# Substitutions in a minibinder against a Trypanosoma hydrolase

A tryptophan on one of the target's helices stood out at this site, with several side chains of the starting binder gathered around it. The target was a haloacid dehalogenase-like hydrolase from Trypanosoma, and the design a 65-residue minibinder. Every structure and effect on binding came from computation, not experiment.

Target sequence: MGDRVGVSFDLVGTLLAVRRSAGYQYGCDLLRFLARKGLQFPAMDERDLEASFKRSMKSEISKSRKVWMENGLGDGEEMPLGGVAPEEVLSFWYRVVDGTFDREGNFCHQDEAMMSAVEEVRQGEDWREFIENTLRRFSTPEPYCWLPEALPTLRALKQWRENDVPPGVCCDPPTLVSNTDSRLVAVIGEMLKDQGETDLLGELFFADAVGAAKPSPQGIIASCKKCGVTSMLHWIHIGDEDEDRVAAARAGCNFLLCSPTKGPVWSELLAKLQEICDSAQSAGQRP

Starting binder: MKITDEELDAMSKDELFDLFFENVDKMKGWKFWIIAQYFRFFKYDDDFDDDDEEFQKAVIKKILN

In silico complex, binder last:
């Protein structure tokens, strides 16, 4: 009977990124939409687009909170398994994308010819379709990319798991613990298939399937149970956000912070794995 | 665990936010999902104001009571 150790990763901000940024992606979709209407513009400033997106998001969340407070918060409705978003979630995202391009408050730093064109098309009958197509694209691999260190680290971890673990230690493929929903199962599946390798990741624990999201420890605990790891001290959760750190702390496991621009660094993960394995071997040497 | 208005009102802003943050994932359904998007994009980058604090207290009470 060997000791078991295990690893879980967050998804967005740890293994994958939105290429450039969400605001950039919305801007690319807008340029394509304008081009279809015969209006050609050069690429927009990425930082201005991201700022507009963030202002729109913050505004819509603030509005939602005020409405919820006025209505006594209400009872929550269960999010359906399989990631079918309720009309309220879709309406929220519609307003976020629409607001990203609202001249008054959010979309105020772009070229004046662009601003005028956007004001005009926002009044047109095709505007709803533009937003809906933009939202649909984020359920495909297209707007995502691997963070630079993600694949090297997953490959190095696979090599270590298969060939370099200390005697008496087992480590299953790492799990994924993500606050996104199960629609990204297909996304990560397609992106892994493109790599032509097996067992880079094990089980995927998305918030809608677990019934809880980080900072809840439940996804990490489920990962440990799935992999047969008997001590949370033998588990490492890797993420780029405070939700990851708190979830790991509440689970009682190790946490490794990674850069949201680089992804997880193998040398840092290996150092943690070696500490855990050394501790397990020392405990096993007792009477 | 039950919590009272007096206990919430006695908390510092940081204590209130920490309690909210540790419990907000127990808000079920689409409202939680929207709040989770807030954490993904904004973390602690701006100060919460009094309206945010009242929302936090209301959510904590609904979850814990």
């Amino acid at each position: 009977m060997g000791d078991r150790v295990g690893v879980s990763f967050d998804l967005v901000g740890t293994l994958l990124a939105v290429r450039r940024s969400a605001g950039y992606q919305y801007g690319c979709d807008l340029l394509r939409f304008l081009a279809r209407k015969g209006l050609q513009f050069p690429a927009m400033d990425e930082r201005d687009l991201e700022a507009s997106f963030k202002r729109s998001m913050k505004s819509e969340i603030s509005k939602s909170r005020k409405v919820w407070m006025e209505n006594g918060l209400g009872d929550g409705e269960e999010m359906p398994l399989g990631g079918v978003a309720p009309e309220e979630v879709l309406s929220f995202w519609y307003r976020v994308v629409d607001g990203t391009f609202d001249r008054e408050g959010n979309f105020c730093h772009q070229d004046e010819a662009m601003m005028s064109a956007v004001e005009e098309v926002r009044q047109g009958e095709d505007w709803r379709e533009f937003i809906e197509n933009t939202l649909r694209r984020f359920s495909t691999p297209e707007p995502y990319c691997w963070l630079p260190e993600a694949l090297p680290t997953l490959r190095a971890l696979k090599q270590w798991r298969e060939n370099d673990v200390p005697p008496g230690v087992c480590c299953d493929p790492p799990t994924l613990v993500s606050n996104t929903d199960s629609r990204l199962v297909a996304v990560i599946g397609e992106m892994l298939k493109d790599q032509g390798e097996t067992d880079l990741l094990g089980e995927l624990f998305f918030a809608d399937a677990v019934g809880a999201a980080k900072p809840s420890p439940q996804g990490i605990i489920a990962s440990c149970k799935k992999c047969g790891v008997t001590s949370m001290l033998h588990w490492i959760h890797i993420g780029d956000e405070d939700e990851d750190r708190v979830a790991a702390a509440r689970a009682g496991c190790n946490f490794l912070l990674c850069s949201p621009t680089k992804g997880p660094v193998w040398s840092e993960l290996l150092a943690k794995l070696q500490e855990i394995c050394d501790s397990a071997q020392s405990a096993g040497q007792r009477p | 665990m039950k919590i009272t208005d007096e206990e919430l009102d006695a908390m510092s802003k940081d204590e209130l936010f920490d309690l909210f943050f540790e419990n907000v994932d127990k808000m079920k359904g689409w409202k939680f999902w929207i709040i989770a998007q807030y954490f993904r994009f904004f973390k602690y980058d701006d100060d919460f104001d009094d309206d945010d604090e009242e929302f936090q207290k209301a959510v904590i009470k609904k979850i814990l009571n």

The tryptophan was target Trp68. Each step modified the parent, meaning the best design up to that point.

## Step 1: p.Met27Leu + p.Ile35Glu + p.Phe41Leu

These substitutions gave a predicted improvement on the starting design. In binder helix 3, Ile35 had rested on target Trp68, whereas Glu35 formed a salt bridge with target Arg65. Binder Leu41 kept the phenylalanine's contacts with target Phe53 and Met57 but no longer reached Trp93. Neither residue at binder position 27 made a consistent contact. The charge pair may have helped, though its effect was not isolated. All three were carried forward.

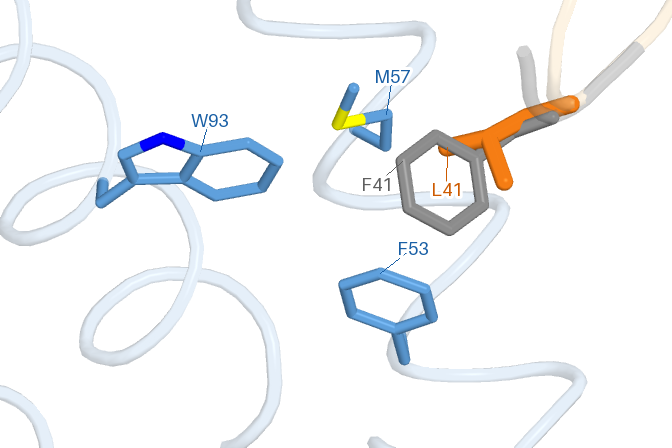
The p.Phe41Leu site, with the old side chain gray, the new one orange, and target Phe53, Met57 and Trp93 blue. Each close-up shows one of several predicted models, with close polar atoms joined by dashes; the text goes by what most predictions agree on, which may be fewer bonds.

## Step 2: p.Phe21Arg + p.Phe32Lys + p.Phe55Met

As a result of these substitutions, predicted affinity fell sharply. Binder Arg21 stayed against target Pro215 and Val246 and added salt bridges to Asp242 and Glu243. Binder Lys32 traded packing on target Ala212 and Ala213 for a hydrogen bond to the Gly211 backbone, while binder Met55 lost the ring's contacts with target Trp68 and Met69. The polar gains apparently could not repay the lost packing, and the parent stayed.

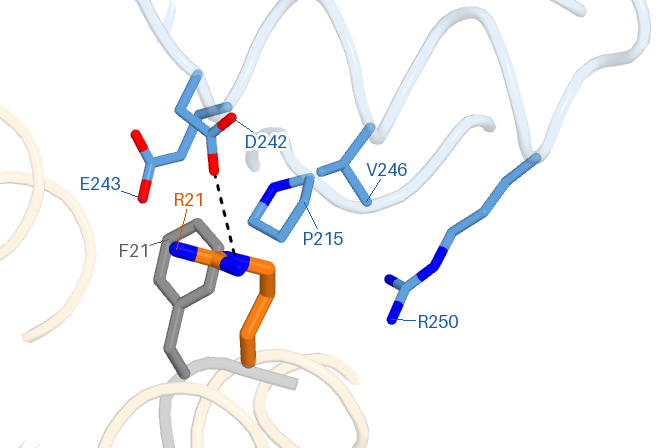
Binder p.Phe21Arg among target Pro215, Asp242, Glu243 and Val246.

## Step 3: p.Leu27Asn

Modelled alone, p.Leu27Asn appeared to impair binding severely and was dropped. In this binder loop, leucine had lacked a stable partner, while asparagine touched target Ala212. The binder shifted, and its Trp30 left target Val84 and Phe92. Leucine may therefore have helped indirectly, by positioning the neighboring helix.

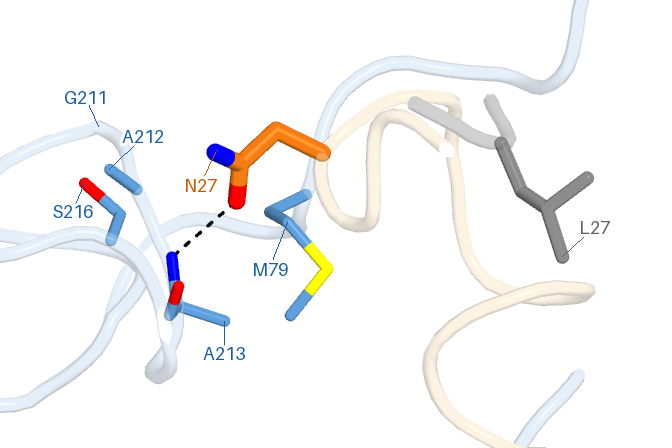
Binder p.Leu27Asn near target Gly211, Ala212 and Ala213, with the old binder overlaid on the new pose.

## Step 4: p.Gln37Arg

Of the parent and the p.Gln37Arg variant, the parent was by far the better predicted binder and was retained. Gln37, in binder helix 3, had hydrogen-bonded to the backbone of target Asn179. The variant could not be placed reliably, so a poor fit for the longer, charged arginine remained a conjecture.

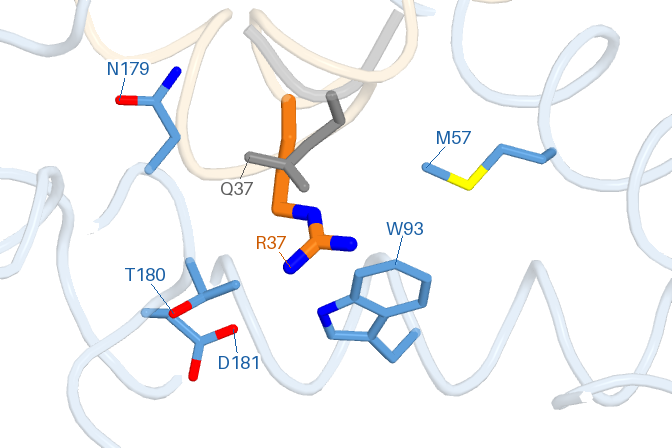
Binder p.Gln37Arg, superimposed on the parent's pose, near target Trp93, Asn179 and Asp181.

## Step 5: p.Val24Glu + p.Ala36Arg + p.Tyr38His

In this variant, the binder's predicted hold was weaker. Binder Arg36 paired with target Glu243, beyond alanine's reach. However, binder Glu24 only grazed target Pro215, where valine had packed, and binder His38 kept target Ile61 but lost Arg65. The pose also moved. Reduced packing plausibly outweighed the salt bridge, and the parent stood.

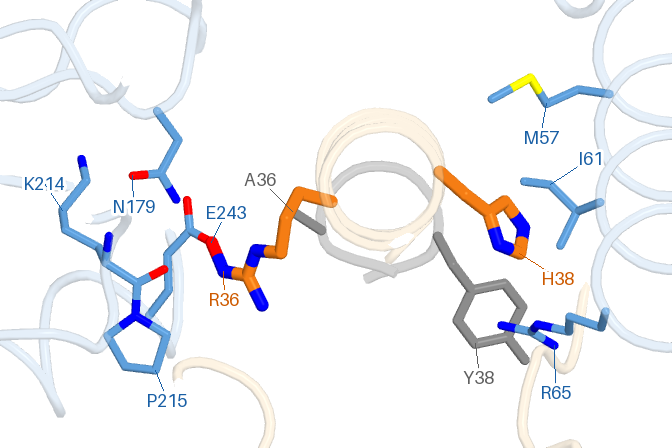
Binder p.Ala36Arg + p.Tyr38His with target Ile61, Arg65, Asn179 and Glu243.

## Step 6: p.Lys31Pro

The p.Lys31Pro substitution was a computed improvement on the parent and was kept. Binder Pro31 still lay against target Trp68 but gave up lysine's salt bridge to Glu77. Binder Trp30 gained a hydrogen bond to target Ser64, while binder Gln37 lost its bond to target Asn179. Proline often suits a helix's first turn, so it may have steadied the start of helix 3.

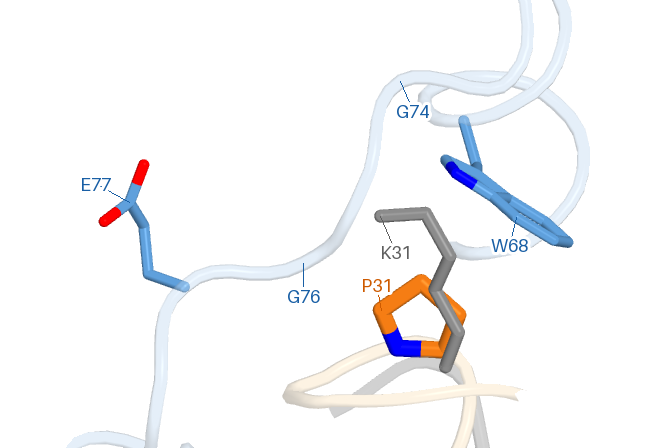
Binder p.Lys31Pro beside target Trp68 and Glu77.

## Step 7: p.Asp25Asn + p.Ile34Leu + p.Glu54Met

With these substitutions, predicted affinity decreased, and none was kept. Neutral binder Asn25 lost aspartate's salt bridge to target Arg250. Binder Leu34 retained target Phe92 but exchanged Ile61 and Ser64 for Trp68. Binder Met54 settled against target Met69, which glutamate had only brushed. Either the missing charge or leucine's different branching could have been costly.

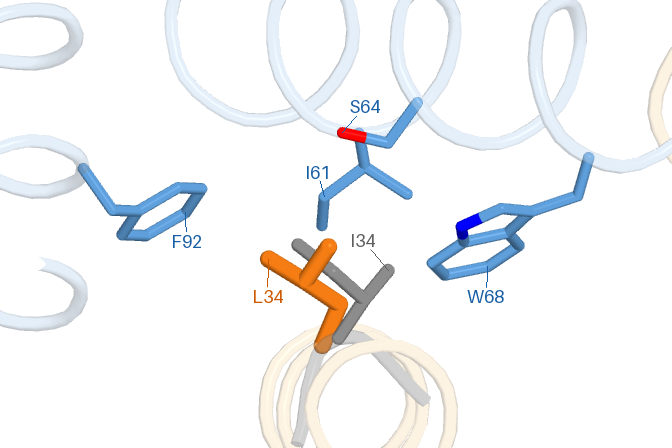
Binder p.Ile34Leu among target Ile61, Ser64, Trp68 and Phe92.

## Step 8: p.Tyr38Glu + p.Phe55Leu + p.Lys62Leu

In the model, this combination appeared to weaken binding greatly, and the parent remained. Binder Tyr38 had covered target Ile61 and Arg65. In binder helix 4, Phe55 had met target Arg65, Trp68 and Met69, and binder Lys62 had hydrogen-bonded to the backbone of target Leu73. Losing broad aromatic surfaces was a plausible cause, but the variant's placement was too uncertain to tell.

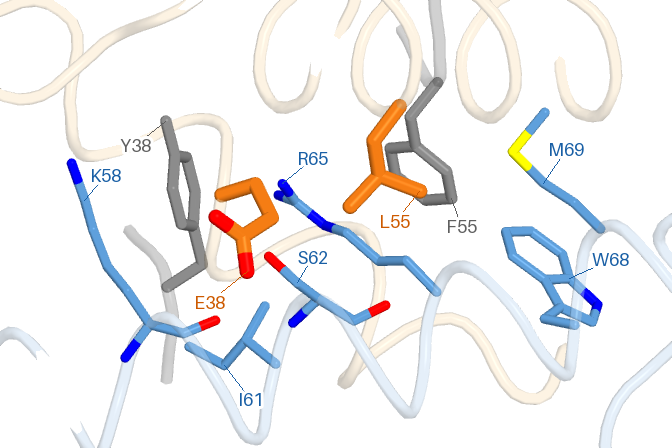
Binder p.Tyr38Glu + p.Phe55Leu, superimposed on the parent's pose, near target Ile61, Arg65, Trp68 and Met69.

## Step 9: p.Asp18Ser + p.Phe32His + p.Asp51Glu

Between this variant and the parent, the better predicted binder was the variant, which became the new parent. Binder His32 preserved ring packing on target Ala212 and Ala213 and added a hydrogen bond to the Ala213 backbone. Binder Glu51 hydrogen-bonded to target Ser62, where the shorter aspartate had found no lasting partner. Binder position 18 remained unengaged. Either new bond may have contributed.

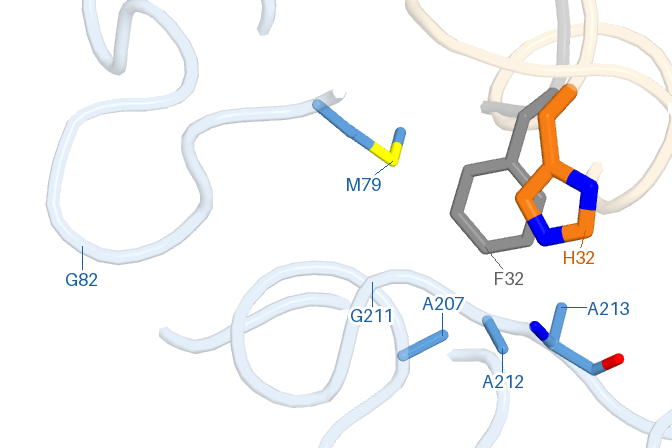
Binder p.Phe32His beside target Ala207, Ala212 and Ala213.

## Step 10: p.Ile34Gln + p.Tyr38Gln + p.Asp52Gln

The variant's computed hold on the target was much weaker, and it was set aside. Binder Gln34 lost isoleucine's contacts with target Ile61, Ser64 and Phe92, and binder Gln38 scarcely reached target Ile61. Binder Gln52 gave up salt bridges to target Lys58 and Arg65, and the pose changed. Glutamine seemingly supplied neither the nonpolar surface nor the charge suited to this region.

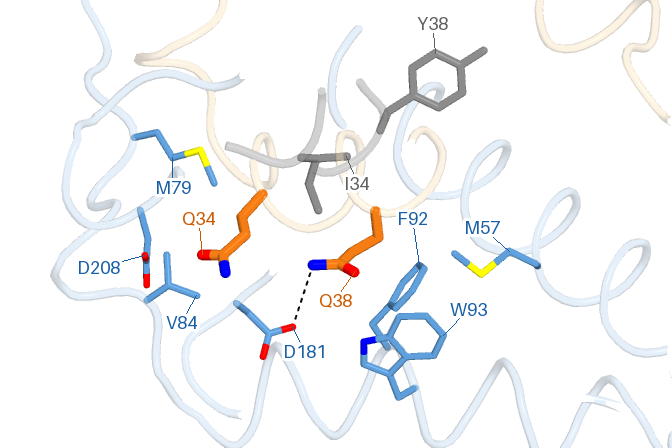
Binder p.Ile34Gln + p.Tyr38Gln with target Met57, Phe92 and Trp93, the old binder overlaid on the new pose.

## Step 11: p.Ile34Ser + p.Lys43His + p.Phe55Gln

This set was a large predicted regression from the parent and was discarded. It put polar groups in place of binder Ile34, which had touched target Ile61 and Phe92, and binder Phe55, which had touched target Trp68 and Met69. Histidine, usually neutral, was also unlikely to replace binder Lys43's salt bridges to target Glu241 and Glu243. No trustworthy pose emerged to test these explanations.

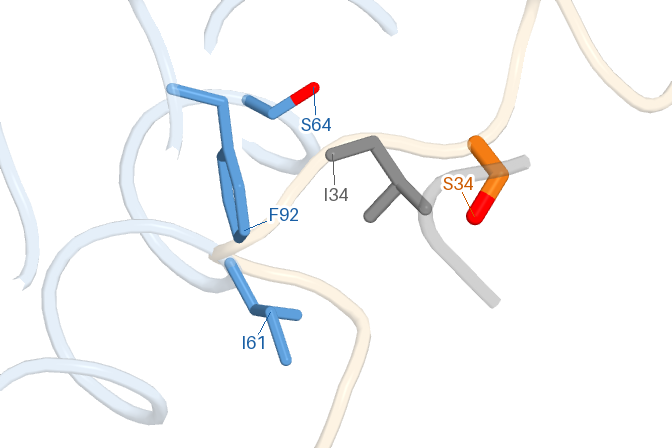
Binder p.Ile34Ser, superimposed on the parent's pose, near target Ile61, Ser64 and Phe92.

## Step 12: p.Trp33Glu

As a result of p.Trp33Glu, expected affinity decreased, so tryptophan stayed. Binder Trp33 had lain against target Val89 and Asp208, whereas glutamate merely skimmed target Asn179. The binder moved, and its Phe21 left target Pro215 and Val246. A small acidic side chain probably filled this space poorly, especially near an aspartate.

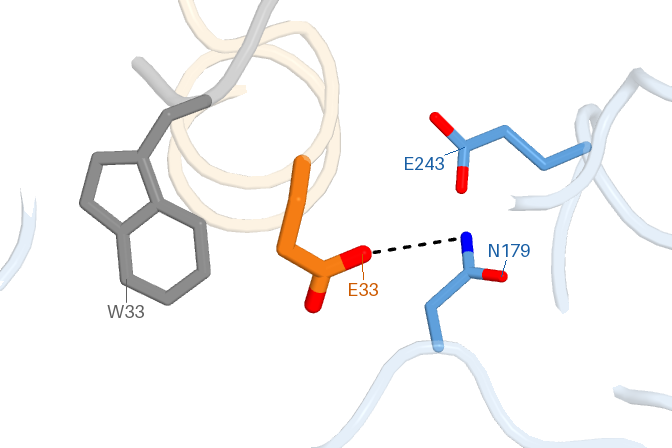
Binder p.Trp33Glu with target Asn179 and Glu243, the old binder overlaid on the new pose.

## Step 13: p.Val24Glu + p.Pro31Phe + p.Phe39Tyr

When modelled, these substitutions appeared to impair binding and were not adopted. Binder Phe31 spread beyond target Trp68 to Val67, Leu73 and Met79, and binder Tyr39 gained a hydrogen bond to target Arg65. Binder Glu24 again lost most of valine's contact with target Pro215. That loss, or the removal of proline's rigidity, may have outweighed the gains, but the contacts did not settle it.

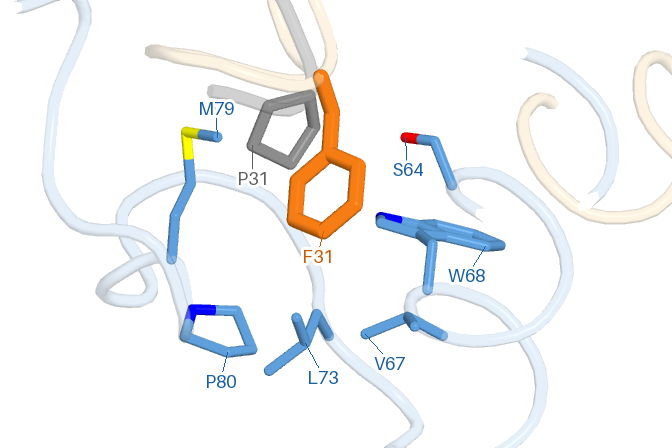
Binder p.Pro31Phe among target Val67, Trp68, Leu73 and Met79.

## Step 14: p.Leu27Val

Of the p.Leu27Val variant and the parent, the parent was predicted to bind far better and was kept. Binder Leu27 by now leaned on target Trp68, a contact the shorter valine lacked. Binder Trp30 gained target Trp68 but left Glu88, Val89 and Phe92. As with asparagine, replacing leucine seemed to unseat this nearby binder tryptophan.

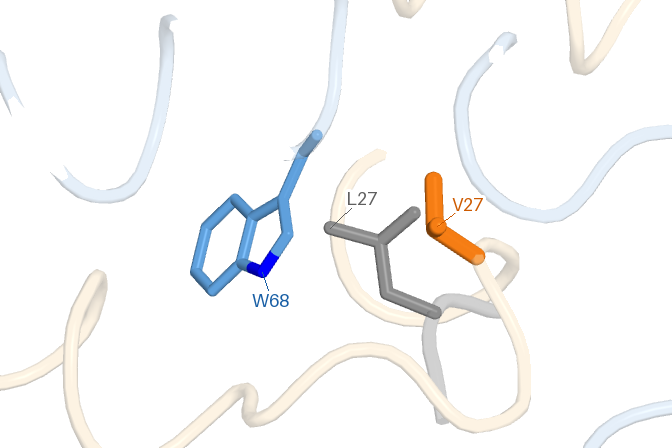
Binder p.Leu27Val beside target Trp68.

## The resulting design

The best design came from step 9 and carried p.Asp18Ser + p.Met27Leu + p.Lys31Pro + p.Phe32His + p.Ile35Glu + p.Phe41Leu + p.Asp51Glu. Its predicted binding was far better than at the start, and its interface was modelled with confidence.

Final binder: MKITDEELDAMSKDELFSLFFENVDKLKGWPHWIEAQYFRLFKYDDDFDDEDEEFQKAVIKKILN

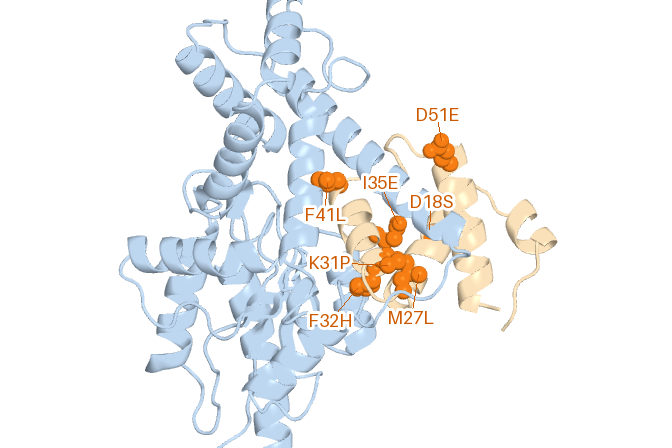
The whole final complex, with the target pale blue, the binder pale orange, and side chains that differ from the start as orange spheres.

## What this target wanted from a binder

The predictions favored a largely nonpolar face on binder helix 3, with Trp30, Trp33, Ile34 and Tyr38 against the surface formed by target Ile61, Val89 and Phe92. Binder Leu27, Pro31 and Phe55 surrounded target Trp68, and binder Phe21 and Val24 covered target Pro215. Single substitutions directly supported binder Leu27, Pro31, Trp33 and Gln37, while the other preferences rested on contacts and combined changes.

Around this core, the favored design matched charges: binder Asp25 met target Arg250, binder Glu35 and Asp52 met target Arg65, and binder Lys43 met target Glu241 and Glu243. Binder position 32 held a ring able both to pack and to hydrogen-bond.

The predictions argued against a shorter or polar residue at binder position 27, arginine at 37, and polar replacements for most of the nonpolar contact residues, even when these brought new salt bridges.